Interviewer: The target is a YbaB/EbfC family nucleoid-associated protein from Chloroflexota: MSRQKNKPNKLSKGAGGIKGKFKQIQQLKQMQEEMKKTRSALAKEVVTVVSSEGGVTIEITGDQRVENILISKEFFASVDAKSLEDVLVKSVNEAIEQSQSLAASRLEKLTSGLGLGLS

The starting design is a 92-residue minibinder: DSKKKSKEELEKLLKVKPKLRRLIRKVERMQEKLKEEEEEKEGEGGDEEEEEEEEIFDKVRDNLDKMLRLLDRLIKSYKRRHGEEEDEEEDD

The two are predicted to dock like this:
């Protein structure tokens, strides 16, 4: 019933004799943490894309969620709907491409940092 | 050809995929080996250590699968942008 009435030198379960197994479990926990960090970073990191004329700004996450679209009042007043639509299509596609580049970079970093299977 | 940046990114992704698959296989082998060792000891019922081990393996495998799915979606998207280059090579 009492689980830890032993010495103050808390021996882990399996009295250190399971050194290979313990080390493997620690590696798995570290891998899990690195993967969680990568997924969290992709969901939180924002890439900002500005149209070439400066009138449209798009903020997109690394997992392709558009967080914000900003259209300047001056640009909006200076274009018709068709021109605005054309700029938006171009800007959104560029934002998607940059989001994909960020995700690709993070996956590459993750696999290199885990250090397994290089060859 | 100076307009190959997107192709270079696709090549990087294609190199990541076998590394990720190798990680998945390694984790699977680790789980199988530990299960065999526990069967050899003839433990009389699972203890907390065995439950914790199964939990971490399940979490790691689930996350690796999610990363592989993300990678496959990225590869598909990049190929869609440039995927028509290989369909038209008939000179050979």
């Amino acid at each position: 019933m009492s689980r830890q009435k032993n010495k103050p030198n808390k021996l882990s379960k399996g009295a250190g004799g399971i050194k290979g197994k313990f080390k493997q479990i620690q590696q798995l926990k570290q891998m899990q943490e690195e993967m969680k960090k990568t997924r969290s970073a992709l969901a939180k990191e924002v890439v900002t894309v500005v149209s070439s004329e400066g009138g449209v700004t798009i903020e997109i996450t690394g997992d392709q969620r558009v967080e914000n679209i900003l259209i300047s009042k001056e640009f909006f007043a200076s274009v018709d709907a068709k021109s605005l639509e054309d700029v938006l299509v171009k800007s959104v596609n560029e934002a998607i491409e940059q989001s994909q580049s960020l995700a690709a970079s993070r996956l590459e970093k993750l696999t290199s940092g885990l250090g397994l299977g290089l060859s | 050809d100076s307009k190959k940046k997107s192709k270079e990114e696709l090549e990087k992704l294609l190199k990541v995929k076998p590394k990720l698959r190798r990680l998945i296989r390694k984790v699977e082998r680790m789980q199988e080996k530990l299960k065999e060792e526990e069967e050899e000891k003839e433990g009389e019922g699972g203890d907390e250590e065995e439950e914790e081990e199964e939990e971490i393996f399940d979490k790691v495998r689930d996350n690796l699968d999610k990363m592989l799915r993300l990678l496959d979606r990225l590869i598909k998207s990049y190929k869609r942008r440039h995927g028509e280059e290989e369909d038209e090579e008939e000179d050979d």

How does it sit?

Designer: It lays two helices against the target. Binder residues Val27, Met30, Ile56, Phe57 and Val60 gather around target Leu28, while binder Met67, Leu70 and Leu71 cover target Leu107. Polar contacts border these hydrophobic patches. All the structures and binding changes here are predictions, with nothing measured. Each design is compared with the best so far, called the reference.

Interviewer: What happens with E52P and R81P?

Designer: They are predicted to weaken binding. Binder position 52 has no lasting target contact either way, but Pro81 gives up arginine's salt bridge to target Glu97 and hydrogen bond to Gln100. Both prolines fall in the second helix and may also disturb its backbone.

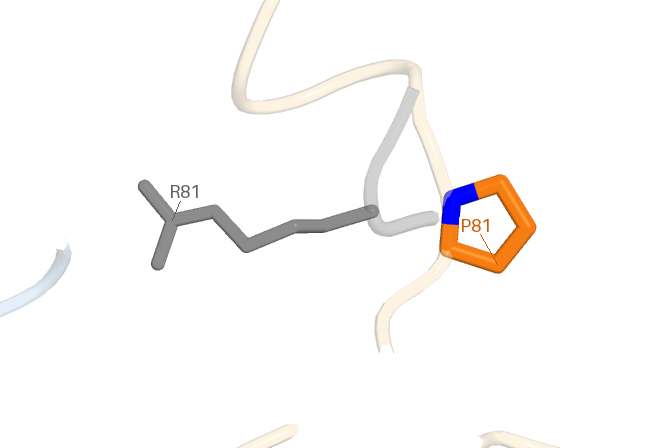
R81P, with the old binder laid onto the new pose and no target residue near enough to draw; close-ups show old side chains gray, new ones orange and target residues blue. Throughout, dashed lines are the polar contacts of just the one model drawn; a bond that most other predictions lack is treated as absent in the text.

Interviewer: And I56T with N63Q?

Designer: Predicted binding is about the same, so the reference stays. Binder Thr56 only grazes target Leu28, Lys29 and Gln32. Binder Gln63 still meets target Met35 but lacks asparagine's hydrogen bonds to Gln32 and Arg39, which suggests those bonds are dispensable.

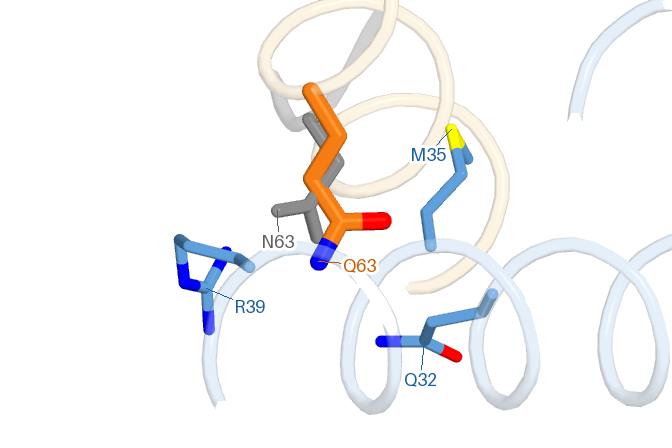
N63Q with target Gln32, Met35 and Arg39.

Interviewer: What about E9K and L13I, in the first helix?

Designer: That is a predicted loss. Binder Lys9 drops glutamate's hydrogen bond to target Ser101, and binder Arg81 loses its own to target Gln100. Isoleucine at 13 still touches target Ala104, though its branching near the backbone may suit a helix less well.

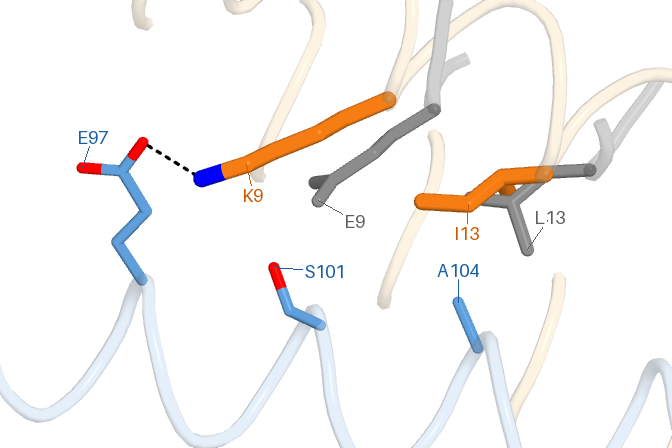
E9K and L13I with target Glu97, Ser101 and Ala104.

Interviewer: How do L13K and E48D fare?

Designer: The design is much less likely to bind, by the model. Binder position 48 stays off the interface. Lysine at 13 reaches target Ala104 as leucine does, but may pay for bringing a charge to a hydrophobic contact. Binder Met67 also leaves target Arg39.

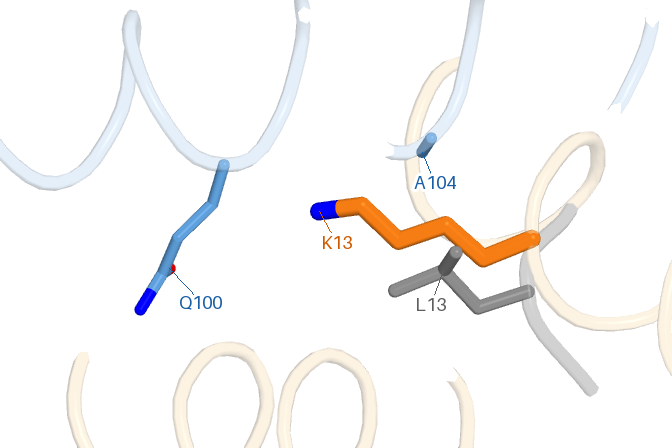
L13K with target Gln100 and Ala104.

Interviewer: What do F57M and N63W do?

Designer: They bring a large predicted loss. Binder Met57 hardly reaches target Leu28, and binder Val27 loses it too. Tryptophan at 63 spreads over target Met35, Lys36 and Arg39 without asparagine's hydrogen bonds. Its bulk, or the looser cover on Leu28, could be responsible.

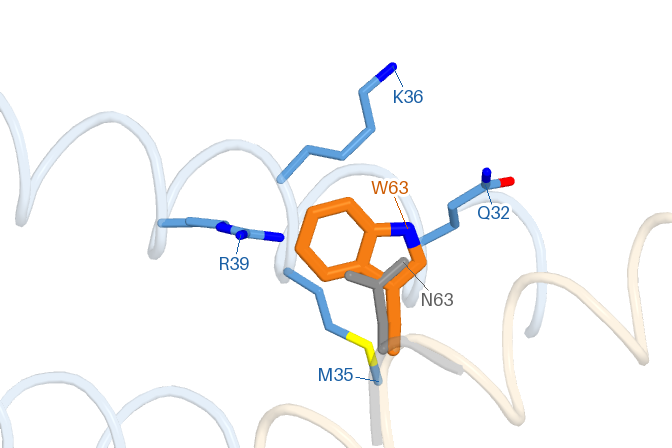
N63W with target Gln32, Met35, Lys36 and Arg39.

Interviewer: And I56Y with L74N?

Designer: This design is predicted to bind far worse. Its placement is too uncertain to describe new contacts. In the reference, binder Leu74 lies against target Gln100, Ala103 and Ala104, a largely nonpolar contact that asparagine probably suits poorly. Tyrosine may also be too large for isoleucine's place beside target Leu28.

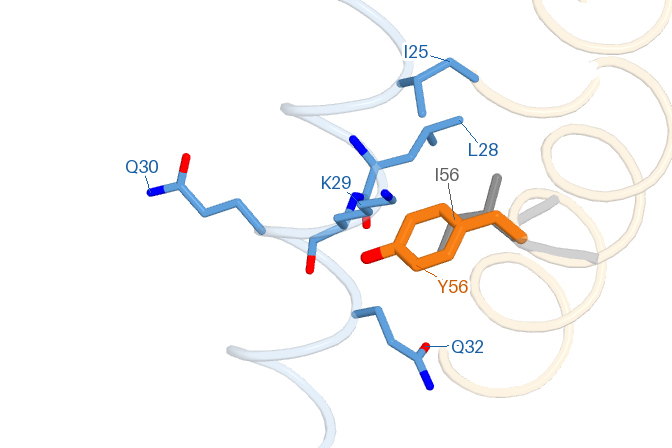
I56Y, laid onto the earlier design's pose, with target Ile25, Leu28, Lys29 and Gln32.

Interviewer: Suppose L13I is paired with F57I?

Designer: The pair is predicted to weaken binding. Binder Ile13 keeps the contact with target Ala104, but binder Ile57 only brushes target Leu28, where phenylalanine rests against it. Shorter reach, or the lower helix preference of isoleucine, may be the cost.

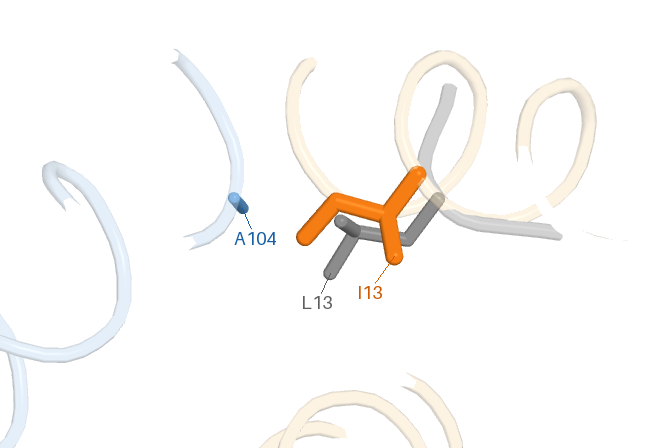
L13I with target Ala104, the old binder laid onto the new pose.

Interviewer: What comes of E50A and Y78F?

Designer: There is no clear predicted change. Binder position 50 makes no stable target contact before or after. Phenylalanine at 78 keeps target Gln100 and adds Ala104, so the tyrosine hydroxyl seems unnecessary. Neither replacement is kept.

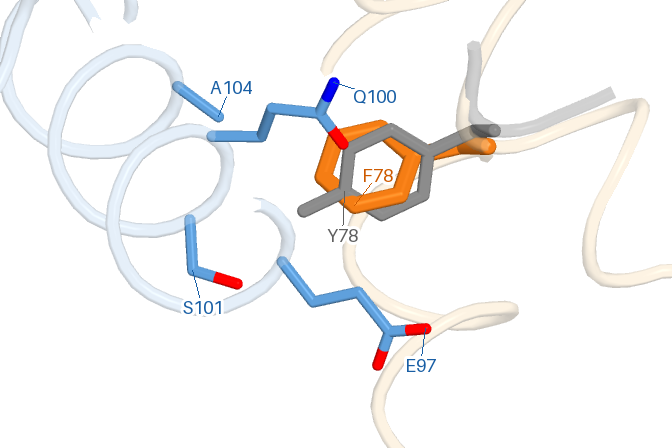
Y78F with target Glu97, Gln100, Ser101 and Ala104.

Interviewer: How about L13W and R81Y?

Designer: They are predicted to weaken binding sharply. Binder Trp13 touches target Gln100 as well as Ala104. Binder Tyr81 lies against target Asn93 and Glu97, but arginine's salt bridge and hydrogen bond are gone. Added aromatic surface apparently does not make up for them.

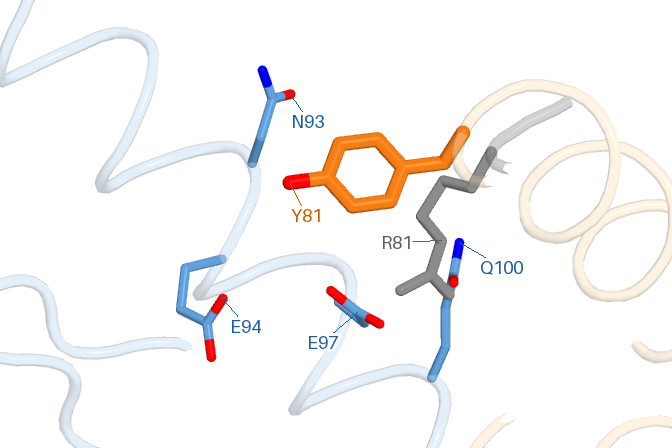
R81Y with target Asn93, Glu94, Glu97 and Gln100.

Interviewer: And V60W with L74Y?

Designer: The predicted loss is large, despite new contacts. Binder Trp60 extends from target Leu28 to Met31, Gln32 and Met35, while binder Tyr74 leaves target Gln100 and Ala104 and bonds to the Gly62 backbone. Existing hydrogen bonds to target Ser101 and Gln32 disappear, so the big rings may be prying other contacts apart.

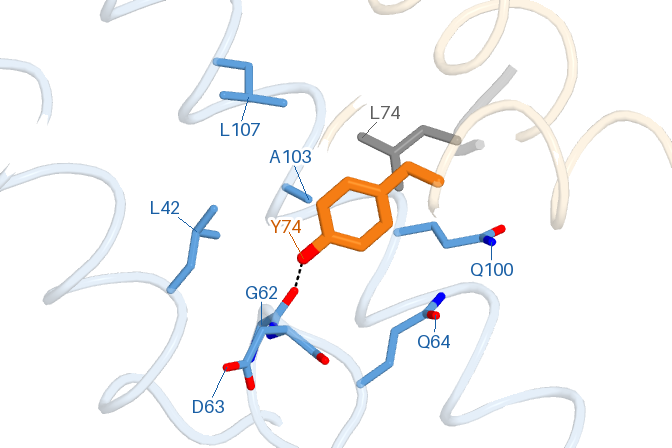
L74Y with target Gly62, Gln64, Gln100 and Ala103.

Interviewer: What follows from I56R and L70F?

Designer: The design is less likely to bind, by the model. Binder Arg56 replaces a neutral side chain with a positive one near target Lys29, a likely repulsion. Binder Phe70 keeps target Leu107 and adds Ala103, but binder Met67 loses its hold on Leu107.

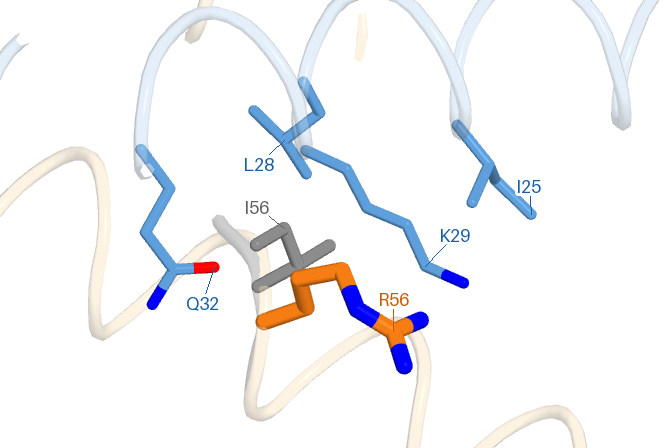
I56R with target Ile25, Leu28, Lys29 and Gln32.

Interviewer: What about I56L with K59E?

Designer: Predicted binding holds level. Binder Leu56 preserves isoleucine's contacts with target Leu28, Lys29 and Gln32. Glutamate at 59 forms a hydrogen bond to that Gln32, which lysine only skims, without evident benefit. The starting design remains the reference.

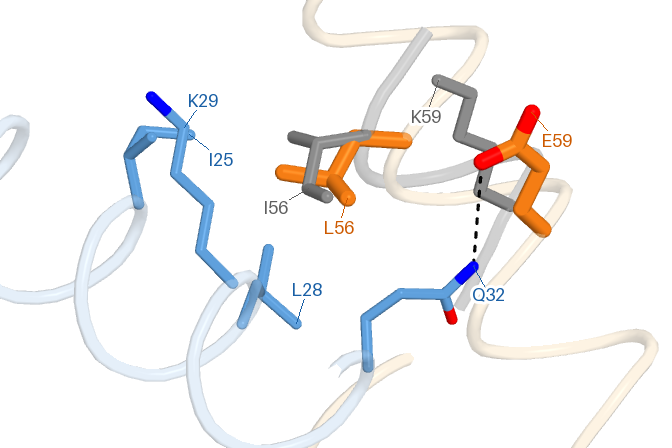
I56L and K59E with target Ile25, Leu28, Lys29 and Gln32.

Interviewer: How do L13Y and L23W compare?

Designer: That design is predicted to bind much worse. Binder Tyr13 stays on target Ala104. Binder Trp23 keeps target Met31 but trades Leu114 and Leu116 for Gly115 and Leu118. The first helix also loses contacts with target Ser101 and Leu28, perhaps because the larger rings unsettle its fit.

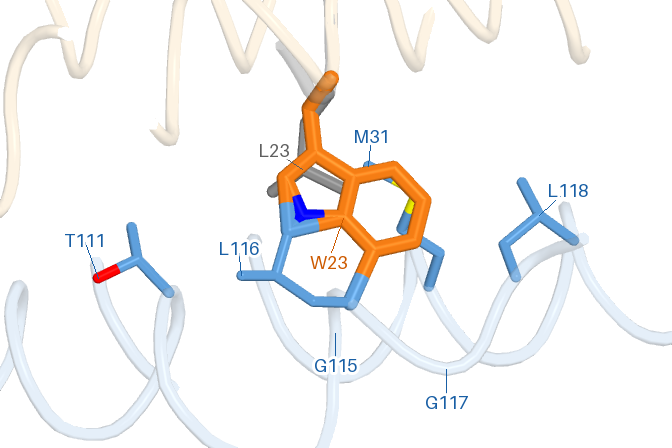
L23W with target Met31, Gly115, Leu116 and Leu118, the old binder laid onto the new pose.

Interviewer: And R22S with K59L?

Designer: The prediction hardly moves, and neither is carried forward. Binder Arg22 only flanks target Leu118 and Ser119, and serine has no persistent contact. Leucine at 59, like lysine, scarcely meets target Gln32. Both positions look peripheral.

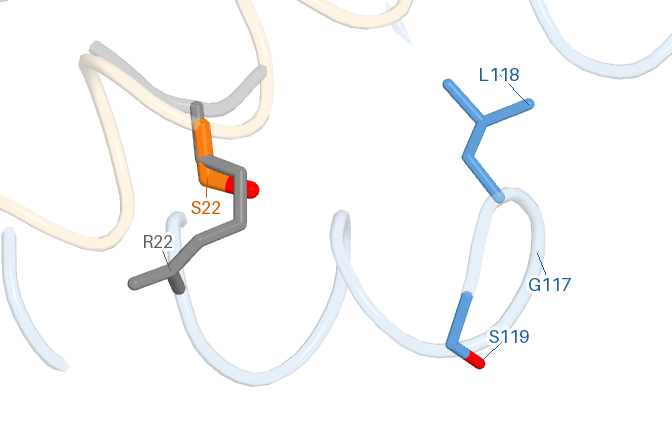
R22S with target Gly117, Leu118 and Ser119.

Interviewer: What happens with I56L and N63L?

Designer: They are predicted to strengthen binding, and this design becomes the reference. Binder Leu56 keeps target Leu28 and Lys29 and exchanges Gln32 for Ile25. Binder Leu63 gives up asparagine's hydrogen bonds and nestles against target Gln32 and Met35. A moderate, helix-friendly hydrophobic side chain plausibly suits that methionine. The level result for I56L with K59E points toward N63L, but neither replacement appears alone.

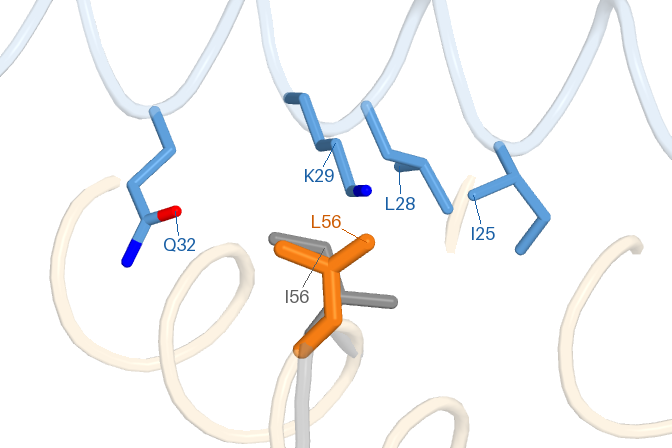
I56L with target Ile25, Leu28, Lys29 and Gln32.

Interviewer: On that reference, what do L20F and E53I do?

Designer: They leave predicted binding much as it is, so neither stays. Binder Phe20 makes less contact with target Thr111 than leucine does. Binder Ile53 keeps target Ile25 but forfeits glutamate's salt bridge to Lys21, which therefore seems replaceable.

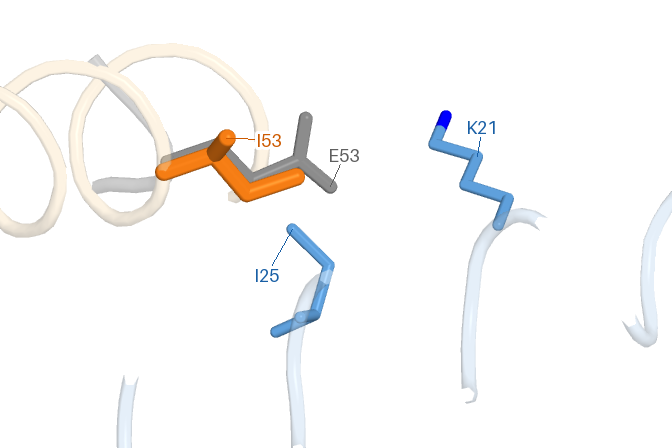
E53I with target Lys21 and Ile25.

Interviewer: And K12R with L71V?

Designer: The design is about as likely to bind, by the model, and the reference stands. Binder Arg12 forms a salt bridge with target Glu108, which lysine hardly reaches in the reference. Binder Val71 still meets target Leu107, while binder Leu23 loses target Met31. These changes may offset each other.

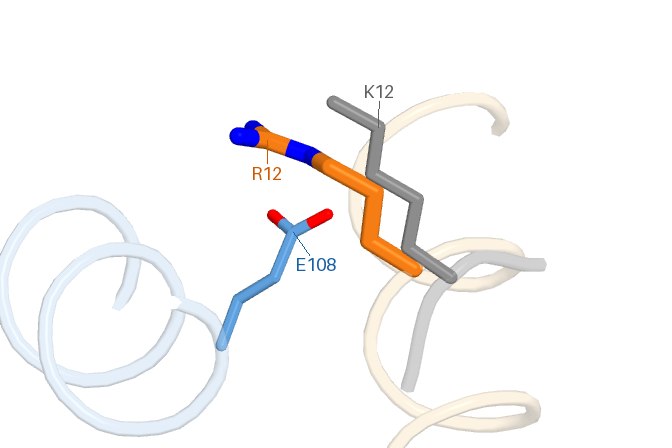
K12R with target Glu108, the old binder laid onto the new pose.

Interviewer: What about E53I with F57L?

Designer: That is a predicted gain, and the new reference. The pose shifts, with binder Ile53 touching target Ile18 as well as Ile25, and binder Leu57 holding target Leu28. The salt bridge to target Lys21 passes from binder position 53 to Glu37. Binder Glu49 also reaches target Ile18, and binder Lys26 bonds to the backbone of target Ser119. A longer hydrophobic patch may explain the gain, though E53I with L20F shows none, so the credit belongs to the pair.

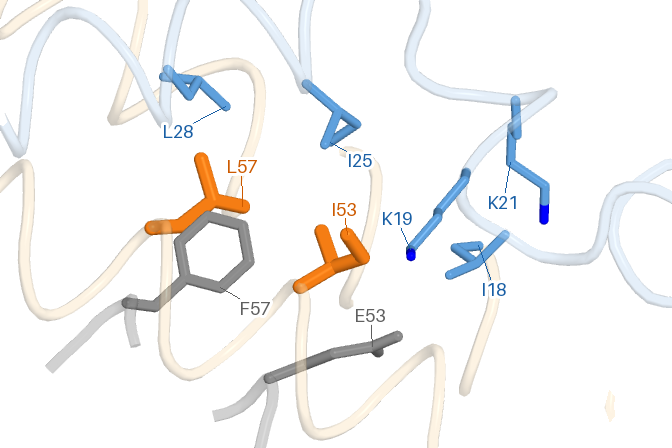
E53I and F57L with target Ile18, Lys21, Ile25 and Leu28.

Interviewer: Which design is best overall?

Designer: That one, carrying E53I, I56L, F57L and N63L. It is predicted to bind better than the start, and its interface is modelled with confidence. Its sequence is: DSKKKSKEELEKLLKVKPKLRRLIRKVERMQEKLKEEEEEKEGEGGDEEEEEIEELLDKVRDLLDKMLRLLDRLIKSYKRRHGEEEDEEEDD

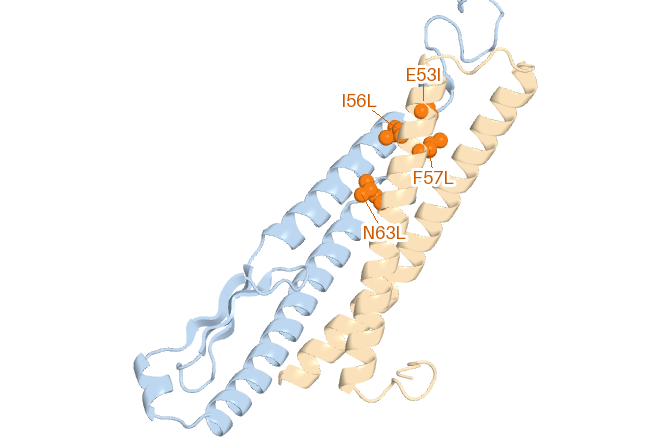
The final complex, with the target pale blue, the binder pale orange and side chains that differ from the start as orange spheres.

Interviewer: So what does this target want from a binder?

Designer: The predictions favor medium-sized aliphatic side chains along the second helix: isoleucine at 53 for target Ile18 and Ile25, leucines at 56 and 57 around target Leu28, and leucine at 63 beside target Met35. Binder Val60, Leu64, Met67, Leu70, Leu71 and Leu74 continue that stripe toward target Leu107 and Ala103, supported by binder Leu13 and Leu23. At the edges, the favored design pairs binder Glu9 with target Ser101, binder Glu37 with target Lys21, and binder Arg81 with target Glu97 and Gln100.

The predictions disfavor helix prolines, positive charge facing target Lys29, replacing binder Leu13, and tryptophan or tyrosine within the hydrophobic stripe. Because the replacements come in pairs, these are inferences, but fit appears to matter more than bulk or an extra polar bond.